Interviewer: The target is a bacterial HPr family phosphocarrier protein: MVSKTFTIQNKYGIHARPARLIVETAVQFKSEIHLAKNNEEIDAKSIMGILMLEASKGSELLIKCDGEDEKEALQHMTEVFEKISELTEWEEV

The starting nanobody, numbered sequentially along its chain, is: QVQLQESGGGLVQPGGSLRLSCAASGTPISSAYLGWYRQAPGKERELVASILSSGSTNYAESVEGRFTISRDNVKNTLYLQMNSLKPEDTAMYYCRDFFSDSWGQGTQVTVSS

A model of the two together, with the target as the first chain:
């Protein structure tokens, strides 16, 4: 299992559009992928789970990947989260 | 606005090769998160290959070792090199930009003897 912490920096946090991107990335990997906030952990392959985290700007998330492709999964998830913080056009939601 | 246009599909015999192209505008492909999807008749659209802005790639098990995703940052074009084609590879192939959720119109690949 590998993990990394990421702090949400985009204005509206993890709403429907970033949440969908996270799911679509996570499902590419065989590893179990979880996101944790304040000791609440959810499956990153579940759109409902991601939205229920209510991750807002400033929230600290722990990304956990466990499986055969865990390192590749963590790399891809990290890059997606970094890009979410850069995409100002997602502010409309 | 991101615009994507696929080309390079066609009819090919089993074991043959094709290279699909996806011309992009409205975003530098070097910083995009891109993928190729396909949809066979009566089936759901499935991811075939993806490439992150870093250049890291991922492939569906059914095509790994046979297909290669790549990009040309000068031409702003995404490619899918398809080798050792099988009848089950017959589908409409789409390119997608994950960040903008933009799709091309698709290009048909038909593998038949």
């Amino acid at each position: 299992m590998v993990s990394k912490t990421f702090t949400i920096q985009n204005k509206y946090g993890i709403h429907a559009r970033p949440a969908r991107l996270i799911v679509e990335t996570a499902v590419q990997f065989k590893s179990e992928i979880h996101l944790a906030k304040n000791n609440e952990e959810i499956d990153a392959k579940s759109i409902m789970g991601i939205l229920m985290l209510e991750a807002s700007k400033g929230s600290e998330l722990l990304i956990k990947c466990d499986g055969e492709d865990e390192k590749e999964a963590l790399q891809h998830m990290t890059e997606v989260f970094e890009k979410i913080s850069e995409l100002t056009e997602w502010e409309e939601v | 606005q991101v615009q994507l246009q696929e080309s390079g599909g066609g009819l090919v015999q089993p074991g043959g090769s094709l290279r699909l192209s996806c011309a992009a505008s409205g975003t530098p492909i070097s910083s995009a998160y891109l993928g190729w999807y396909r949809q066979a008749p009566g089936k759901e659209r499935e991811l075939v290959a993806s490439i992150l802005s870093s250049g890291s790639t991922n492939y569906a098990e059914s095509v790994e070792g046979r297909f290669t995703i790549s990009r040309d940052n000068v031409k702003n074009t995404l490619y899918l090199q398809m080798n050792s084609l099988k009848p089950e590879d017959t589908a409409m192939y789409y390119c997608r930009d994950f960040f903008s959720d933009s799709w091309g119109q698709g290009t048909q690949v038909t593998v038949s003897s």

Designer: All structures and outcomes here are computed by modelling, not measured.

Interviewer: The first trial is S56R, or in our notation S56->R, together with T57->L, in the binder's CDR2. S56 hydrogen-bonds to target Q75, and T57 grazes H76. What happens?

Designer: The pair is predicted to be neutral, so the starting design remains the reference, our best so far. R56 keeps the Q75 bond, packs against Q75 and H76, and forms a salt bridge with target E79, while L57 still only grazes H76. These added contacts don't explain the lack of gain.

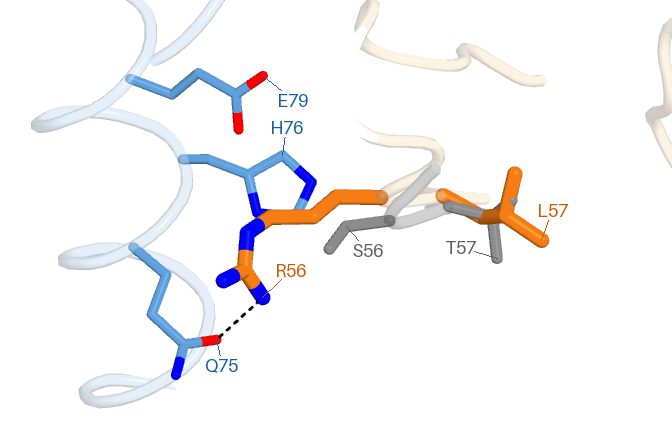
S56->R + T57->L near target Q75, H76 and E79, with old side chains gray, new ones orange and target residues blue. Only one of the repeated predictions is pictured each time, with dashes for its possible hydrogen bonds; some don't hold up in repeat predictions, and the text doesn't count them.

Interviewer: Next is S50->K + R96->H + F99->K. In CDR2, S50 hydrogen-bonds to target Q28. In CDR3, R96 pairs with target E24 near the like-charged R20, while F99 rests on L21, K83 and L87 and bonds to R17 through its backbone.

Designer: This is predicted to be strongly deleterious, with no reliable binding mode. Lysine may be too long for the serine's place, and at 99 it brings positive charge toward target K83.

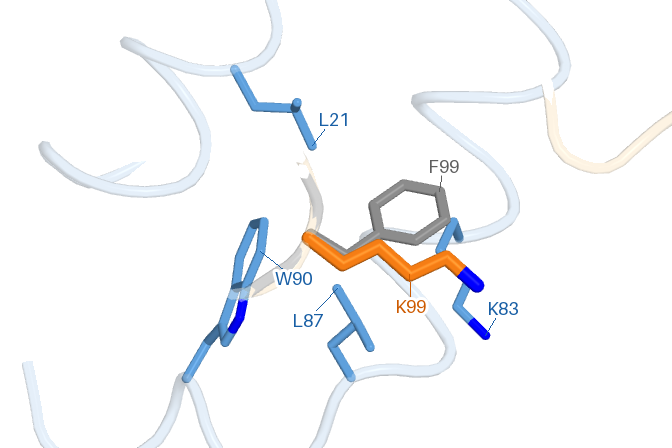
F99->K overlaid on the earlier pose, with target L21, K83, L87 and W90.

Interviewer: What about L52->V + T57->G + D101->I? In CDR2, L52 lies against target H76 and E79, and T57 grazes H76. In CDR3, D101 forms a salt bridge with target R20.

Designer: The prediction is deleterious. V52 keeps the same partners and G57 stays peripheral, but I101 merely brushes target R17. Binder Y33 and S54 also lose their bonds to target T25 and E79, though others form. The missing salt bridge is one plausible cost.

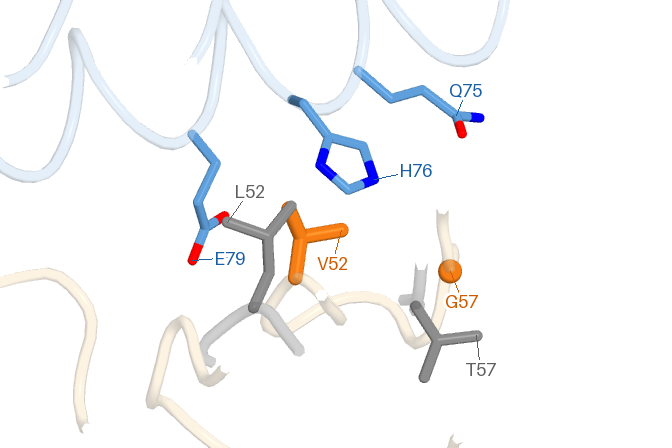
L52->V + T57->G beside target Q75, H76 and E79.

Interviewer: Then Y33->N + L52->F + S53->A. Y33, in CDR1, packs against target L21 and V80 and hydrogen-bonds to T25 and Q28. L52 meets H76 and E79, and S53 skims E79.

Designer: A large deleterious effect is predicted, and the placement becomes uncertain. Asparagine probably cannot span the surface that tyrosine covers, and phenylalanine may crowd the target helix carrying H76 and E79.

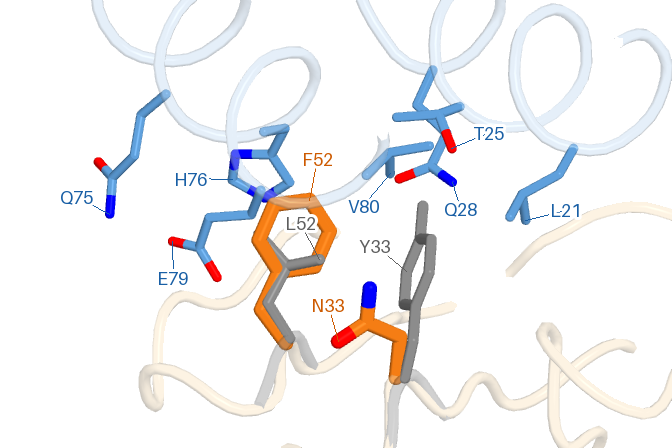
Y33->N + L52->F on the earlier pose, with target L21, T25, Q28, H76, E79 and V80.

Interviewer: How does L52->P + S56->G fare? These replace the leucine against target H76 and E79 and the serine bonded to Q75.

Designer: It is predicted to be beneficial and becomes the reference. P52 keeps both partners, and the G56 backbone hydrogen-bonds to target H76. Binder Y33 shifts toward H76, giving up its L21 packing and T25 bond. Smaller residues may let CDR2 settle closer, though neither replacement can take the credit alone.

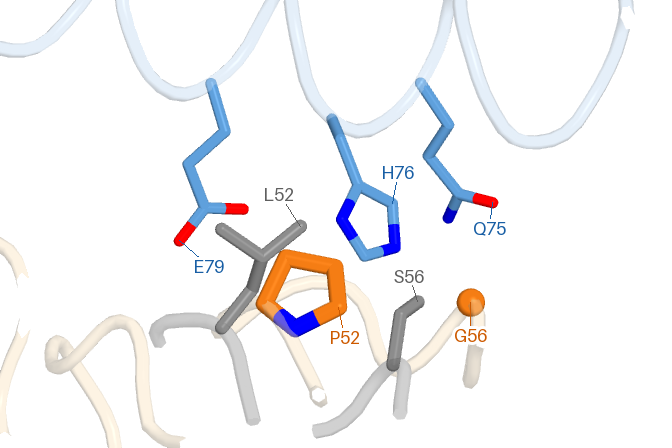
L52->P + S56->G next to target Q75, H76 and E79.

Interviewer: From there, Y33->F + R96->S. Y33 now packs with target T25, H76 and V80 and hydrogen-bonds to Q28 and H76. R96 still pairs with E24.

Designer: That is predicted to be highly deleterious, leaving no trustworthy pose. Phenylalanine keeps the ring but lacks the hydrogen-bonding hydroxyl, and serine is probably too short to reach target E24. Either could matter.

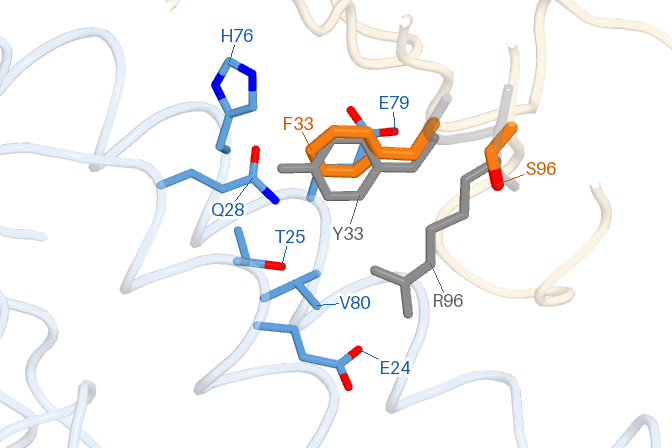
Y33->F + R96->S with target E24, T25, Q28, H76 and V80.

Interviewer: And S53->Y + F99->Y? Here S53 bonds to target E79 through side chain and backbone. F99 lies on L21, E79 and K83, with its backbone bond to R17.

Designer: The predicted effect is severely deleterious, and the complex is poorly defined. Adding a hydroxyl at 99 is chemically modest, so I suspect the bulky ring at 53, where serine fits closely against E79.

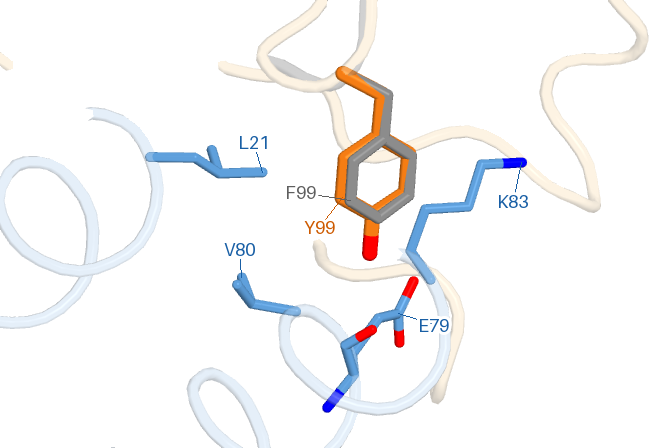
F99->Y superposed on the earlier pose, with target L21, E79, V80 and K83.

Interviewer: Now N58->V + R96->Y + F99->Y. N58, in CDR2, hydrogen-bonds to target Q28 and packs against F29. R96 pairs with E24, and F99 covers L21, E79 and K83.

Designer: This combination is predicted to be strongly deleterious, without a dependable pose. It removes a hydrogen-bonding amide and a salt bridge together, which may be too much for this reference. It cannot tell us how each replacement behaves separately.

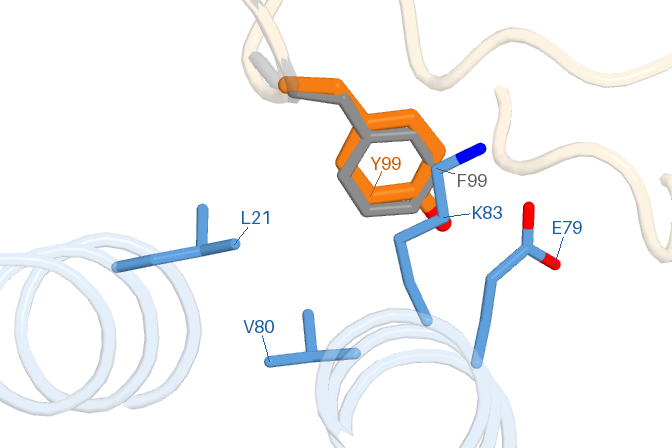
F99->Y placed on the earlier pose, among target L21, E79, V80 and K83.

Interviewer: Take P52->H + S54->R + G55->N, all in CDR2. P52 rests on target H76 and E79, S54 hydrogen-bonds to Q75 and E79, and G55 brushes Q75.

Designer: The prediction is heavily deleterious, with no clear docking. Arginine could in principle pair with target E79, but every replacement enlarges a loop already close to the helix, so crowding seems likely.

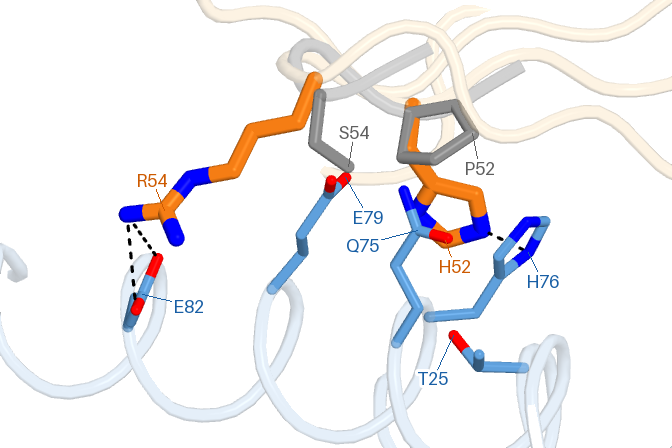
S54->R + P52->H with target Q75, H76, E79 and E82.

Interviewer: What of G55->Y + F98->Y? G55 has just that light contact with target Q75, and F98, in CDR3, skims L21 and Q28.

Designer: They are predicted to be very deleterious, and no convincing pose emerges. The sparse original contacts don't explain that. Perhaps the loop needs glycine's backbone freedom, or the added hydroxyl at 98 lacks room.

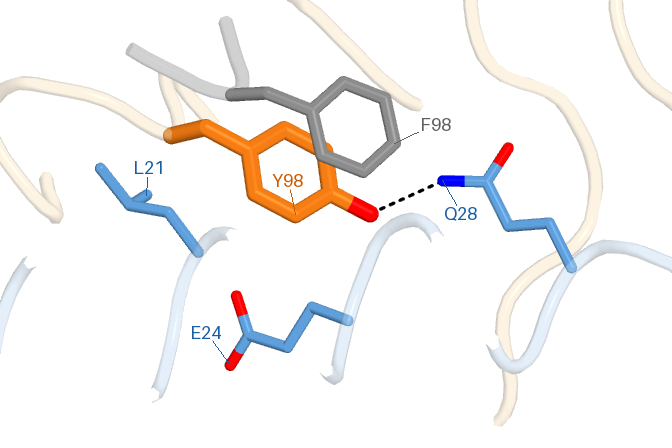
F98->Y near target L21, E24 and Q28.

Interviewer: Next, S54->E + G56->Q + D101->I. S54 bonds to target Q75 and E79, the G56 backbone to H76, and D101 pairs with R20.

Designer: A major deleterious effect is predicted, with the binder's position unresolved. Glutamate at 54 would probably repel target E79, and isoleucine cannot keep the salt bridge to R20.

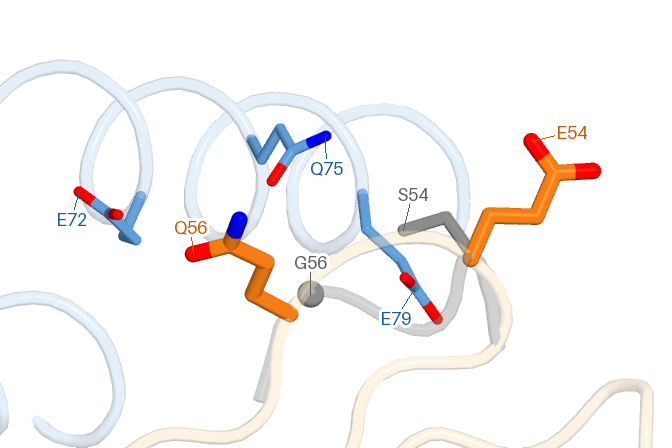
G56->Q + S54->E beside target E72, Q75 and E79.

Interviewer: How about S50->T + N58->L? Both original residues hydrogen-bond to target Q28, and N58 also lies against F29.

Designer: The pair is predicted to be strongly deleterious, although a pose survives. T50 keeps the Q28 bond, L58 packs against Q28 and F29, and binder F99 loses its packing with target E79. These changes hardly explain so large a drop, but the extra methyl at 50 or leucine's shape may fit poorly around Q28.

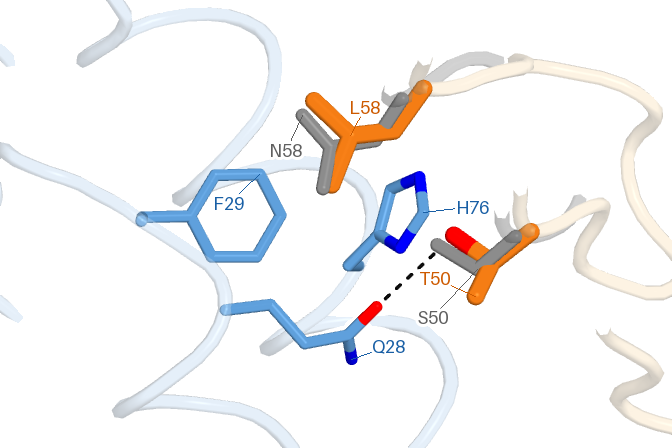
N58->L + S50->T with target Q28, F29 and H76.

Interviewer: Then P52->I + R96->Y + F99->Y. P52 meets target H76 and E79, R96 sits by E24 and R20, and F99 covers L21, E79 and K83.

Designer: This is predicted to be beneficial, and it is the new reference. I52 adds packing with target Q75. Y96 only brushes R20 and E24, and Y99 keeps L21, K83 and the backbone bond to R17. Binder Y33 returns to target L21 and T25, while it and G56 lose their bonds to H76.

Losing arginine sacrifices a salt bridge but may relieve repulsion from R20. The same tyrosines were deleterious alongside P52 and V58, so their effect seems to depend on CDR2.

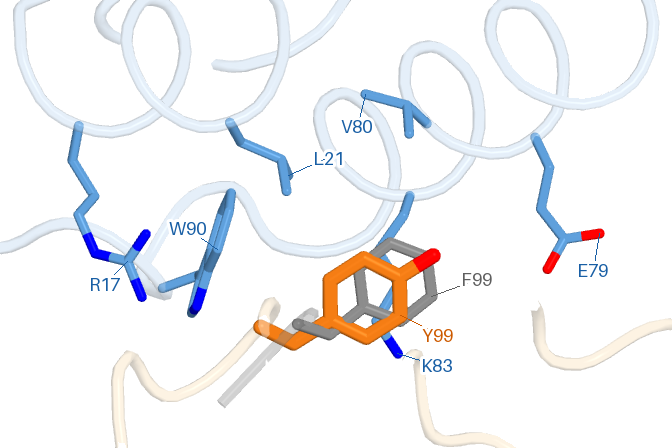
F99->Y with target R17, L21, E79, V80, K83 and W90.

Interviewer: On that reference comes S50->D + D101->R. S50 bonds to target Q28, while D101 packs against R17 and pairs with R20.

Designer: The prediction is sharply deleterious, and no credible arrangement appears. Arginine at 101 would face the target's own arginines, likely turning attraction into repulsion. Aspartate may also bury an unpaired charge beside Q28.

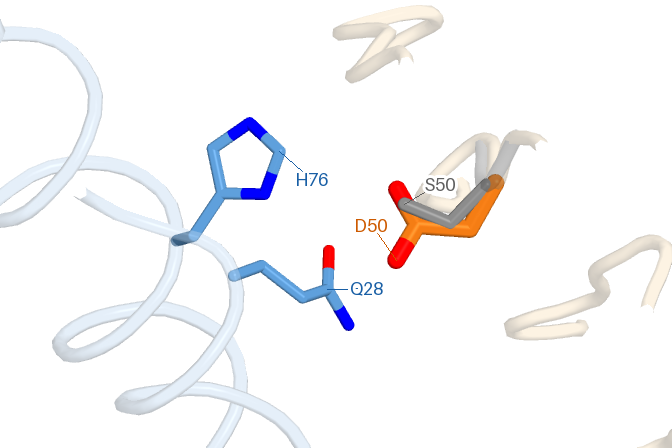
S50->D overlaid on the earlier pose, with target Q28 and H76.

Interviewer: And Y33->Q + I52->K + N58->L? Y33 spans target L21, T25, Q28 and V80. I52 lies along Q75, H76 and E79, and N58 packs with F29 and bonds to the Q28 backbone.

Designer: These are predicted to be highly deleterious, leaving the docking in doubt. Glutamine can hydrogen-bond but lacks tyrosine's flat packing surface, and lysine may fill position 52 less snugly than isoleucine.

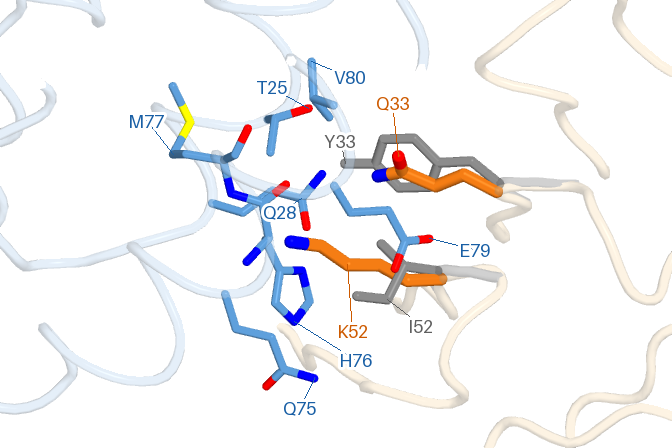
Y33->Q + I52->K on the earlier pose, with target T25, Q28, H76, E79 and V80.

Interviewer: What happens with Y33->N + I52->Y + D101->W? Y33 and I52 have those same partners, and D101 meets target R17 and R20.

Designer: A large deleterious effect is predicted, with no settled pose. The aromatic ring at 33 and the charge pair at 101 both disappear, and a ring at 52 may not fit. Their shares cannot be separated.

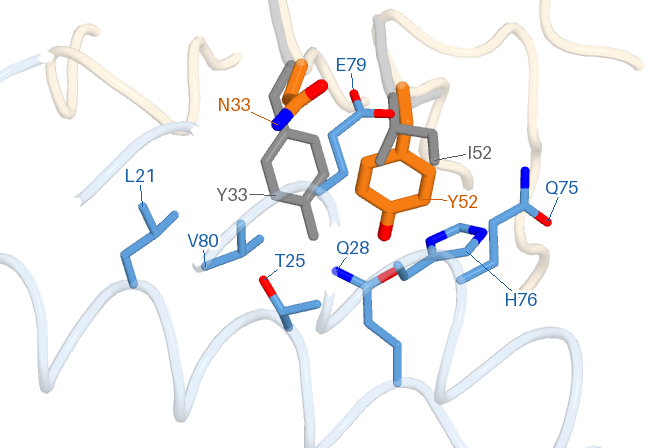
I52->Y + Y33->N superposed on the earlier pose, with target L21, T25, Q28, H76 and E79.

Interviewer: Consider S54->V + Y96->T + Y99->R. S54 hydrogen-bonds to target E79, Y96 brushes R20 and E24, and Y99 rests on L21 and K83.

Designer: The set is predicted to be severely deleterious, and the placement is unreliable. Valine has no hydroxyl for E79. Arginine at 99, like lysine earlier, probably suits the neighborhood of target K83 and R17 poorly.

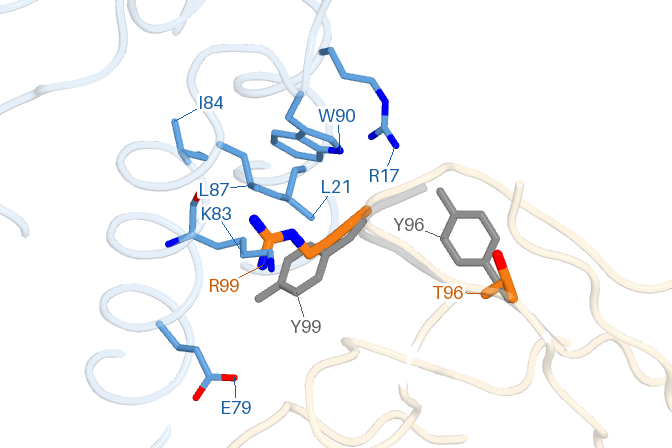
Y99->R + Y96->T placed on the earlier pose, with target R17, L21, K83 and W90.

Interviewer: Now Y96->H + F98->W. Y96 lightly contacts target R20 and E24. F98 packs against L21 and E24 in this reference, with a backbone bond to R17.

Designer: The predicted outcome is very deleterious, without a well-defined complex. Tryptophan may be too large against this helix, fitting the earlier loss when 98 grew to tyrosine, although neither replacement appears alone.

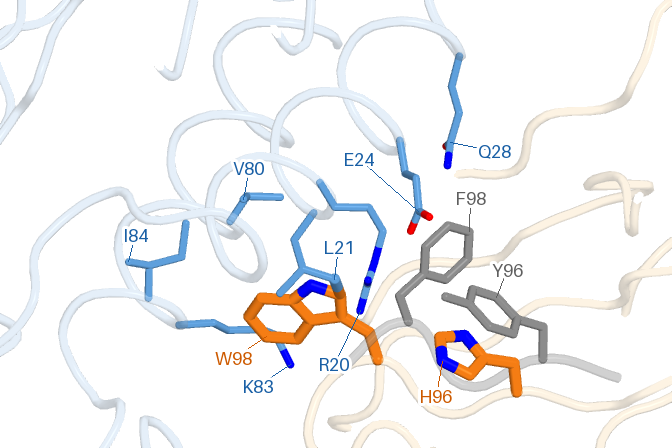
F98->W + Y96->H near target R20, L21, E24 and Q28.

Interviewer: And N58->V + S100->Q? N58 bonds to the backbone of target Q28 and packs with F29. S100, in CDR3, grazes R17.

Designer: They are predicted to be strongly beneficial, giving a new reference. V58 packs against target Q28 and F29, Q100 only brushes R17 and E89, and binder F98 loses its packing with L21. Compact, nonpolar valine may suit the F29 surface, but it also appeared in a deleterious trial with P52 and S100. The gain belongs to the pair in this setting, and the contacts don't fully explain its size.

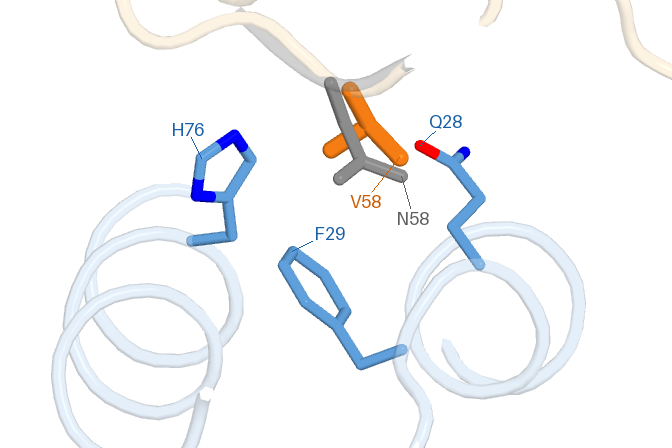
N58->V beside target Q28, F29 and H76.

Interviewer: Which design is best overall?

Designer: That one, with a confidently modelled interface and a large predicted gain over the start. It carries L52->I + S56->G + N58->V + R96->Y + F99->Y + S100->Q, and its sequence is: QVQLQESGGGLVQPGGSLRLSCAASGTPISSAYLGWYRQAPGKERELVASIISSGGTVYAESVEGRFTISRDNVKNTLYLQMNSLKPEDTAMYYCYDFYQDSWGQGTQVTVSS

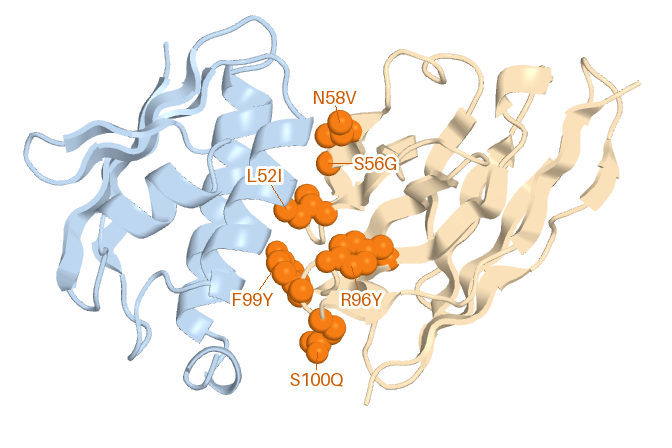
The whole final complex, with the target pale blue, the binder pale orange and side chains that differ from the start as orange spheres.

Interviewer: So what does this target want from a binder?

Designer: The predictions favor tyrosine at binder position 33, packing against target L21, T25 and V80 and bonding to Q28. Framework L47 and a small serine at 50 also hold Q28. In CDR2, they favor a moderate aliphatic residue such as isoleucine at 52 against target H76 and E79, serines at 53 and 54 bonding to E79, and glycines at 55 and 56. Valine at 58 covers Q28 and F29, in a design that also has I52 and Q100.

In CDR3, they favor aromatic residues and an acid. Binder Y96 ends up hydrogen-bonded to target E24, F98 packs against E24 with its backbone bonded to R17, Y99 covers L21 and K83, and D101 pairs with R20.

They disfavor losing Y33 or D101, rings at 52 to 55, enlarging 50 or 98, an acid facing target E79, and positive charge at 99 or 101. Every trial combines replacements, so these preferences are inferences, and a residue's value can change with its neighbors.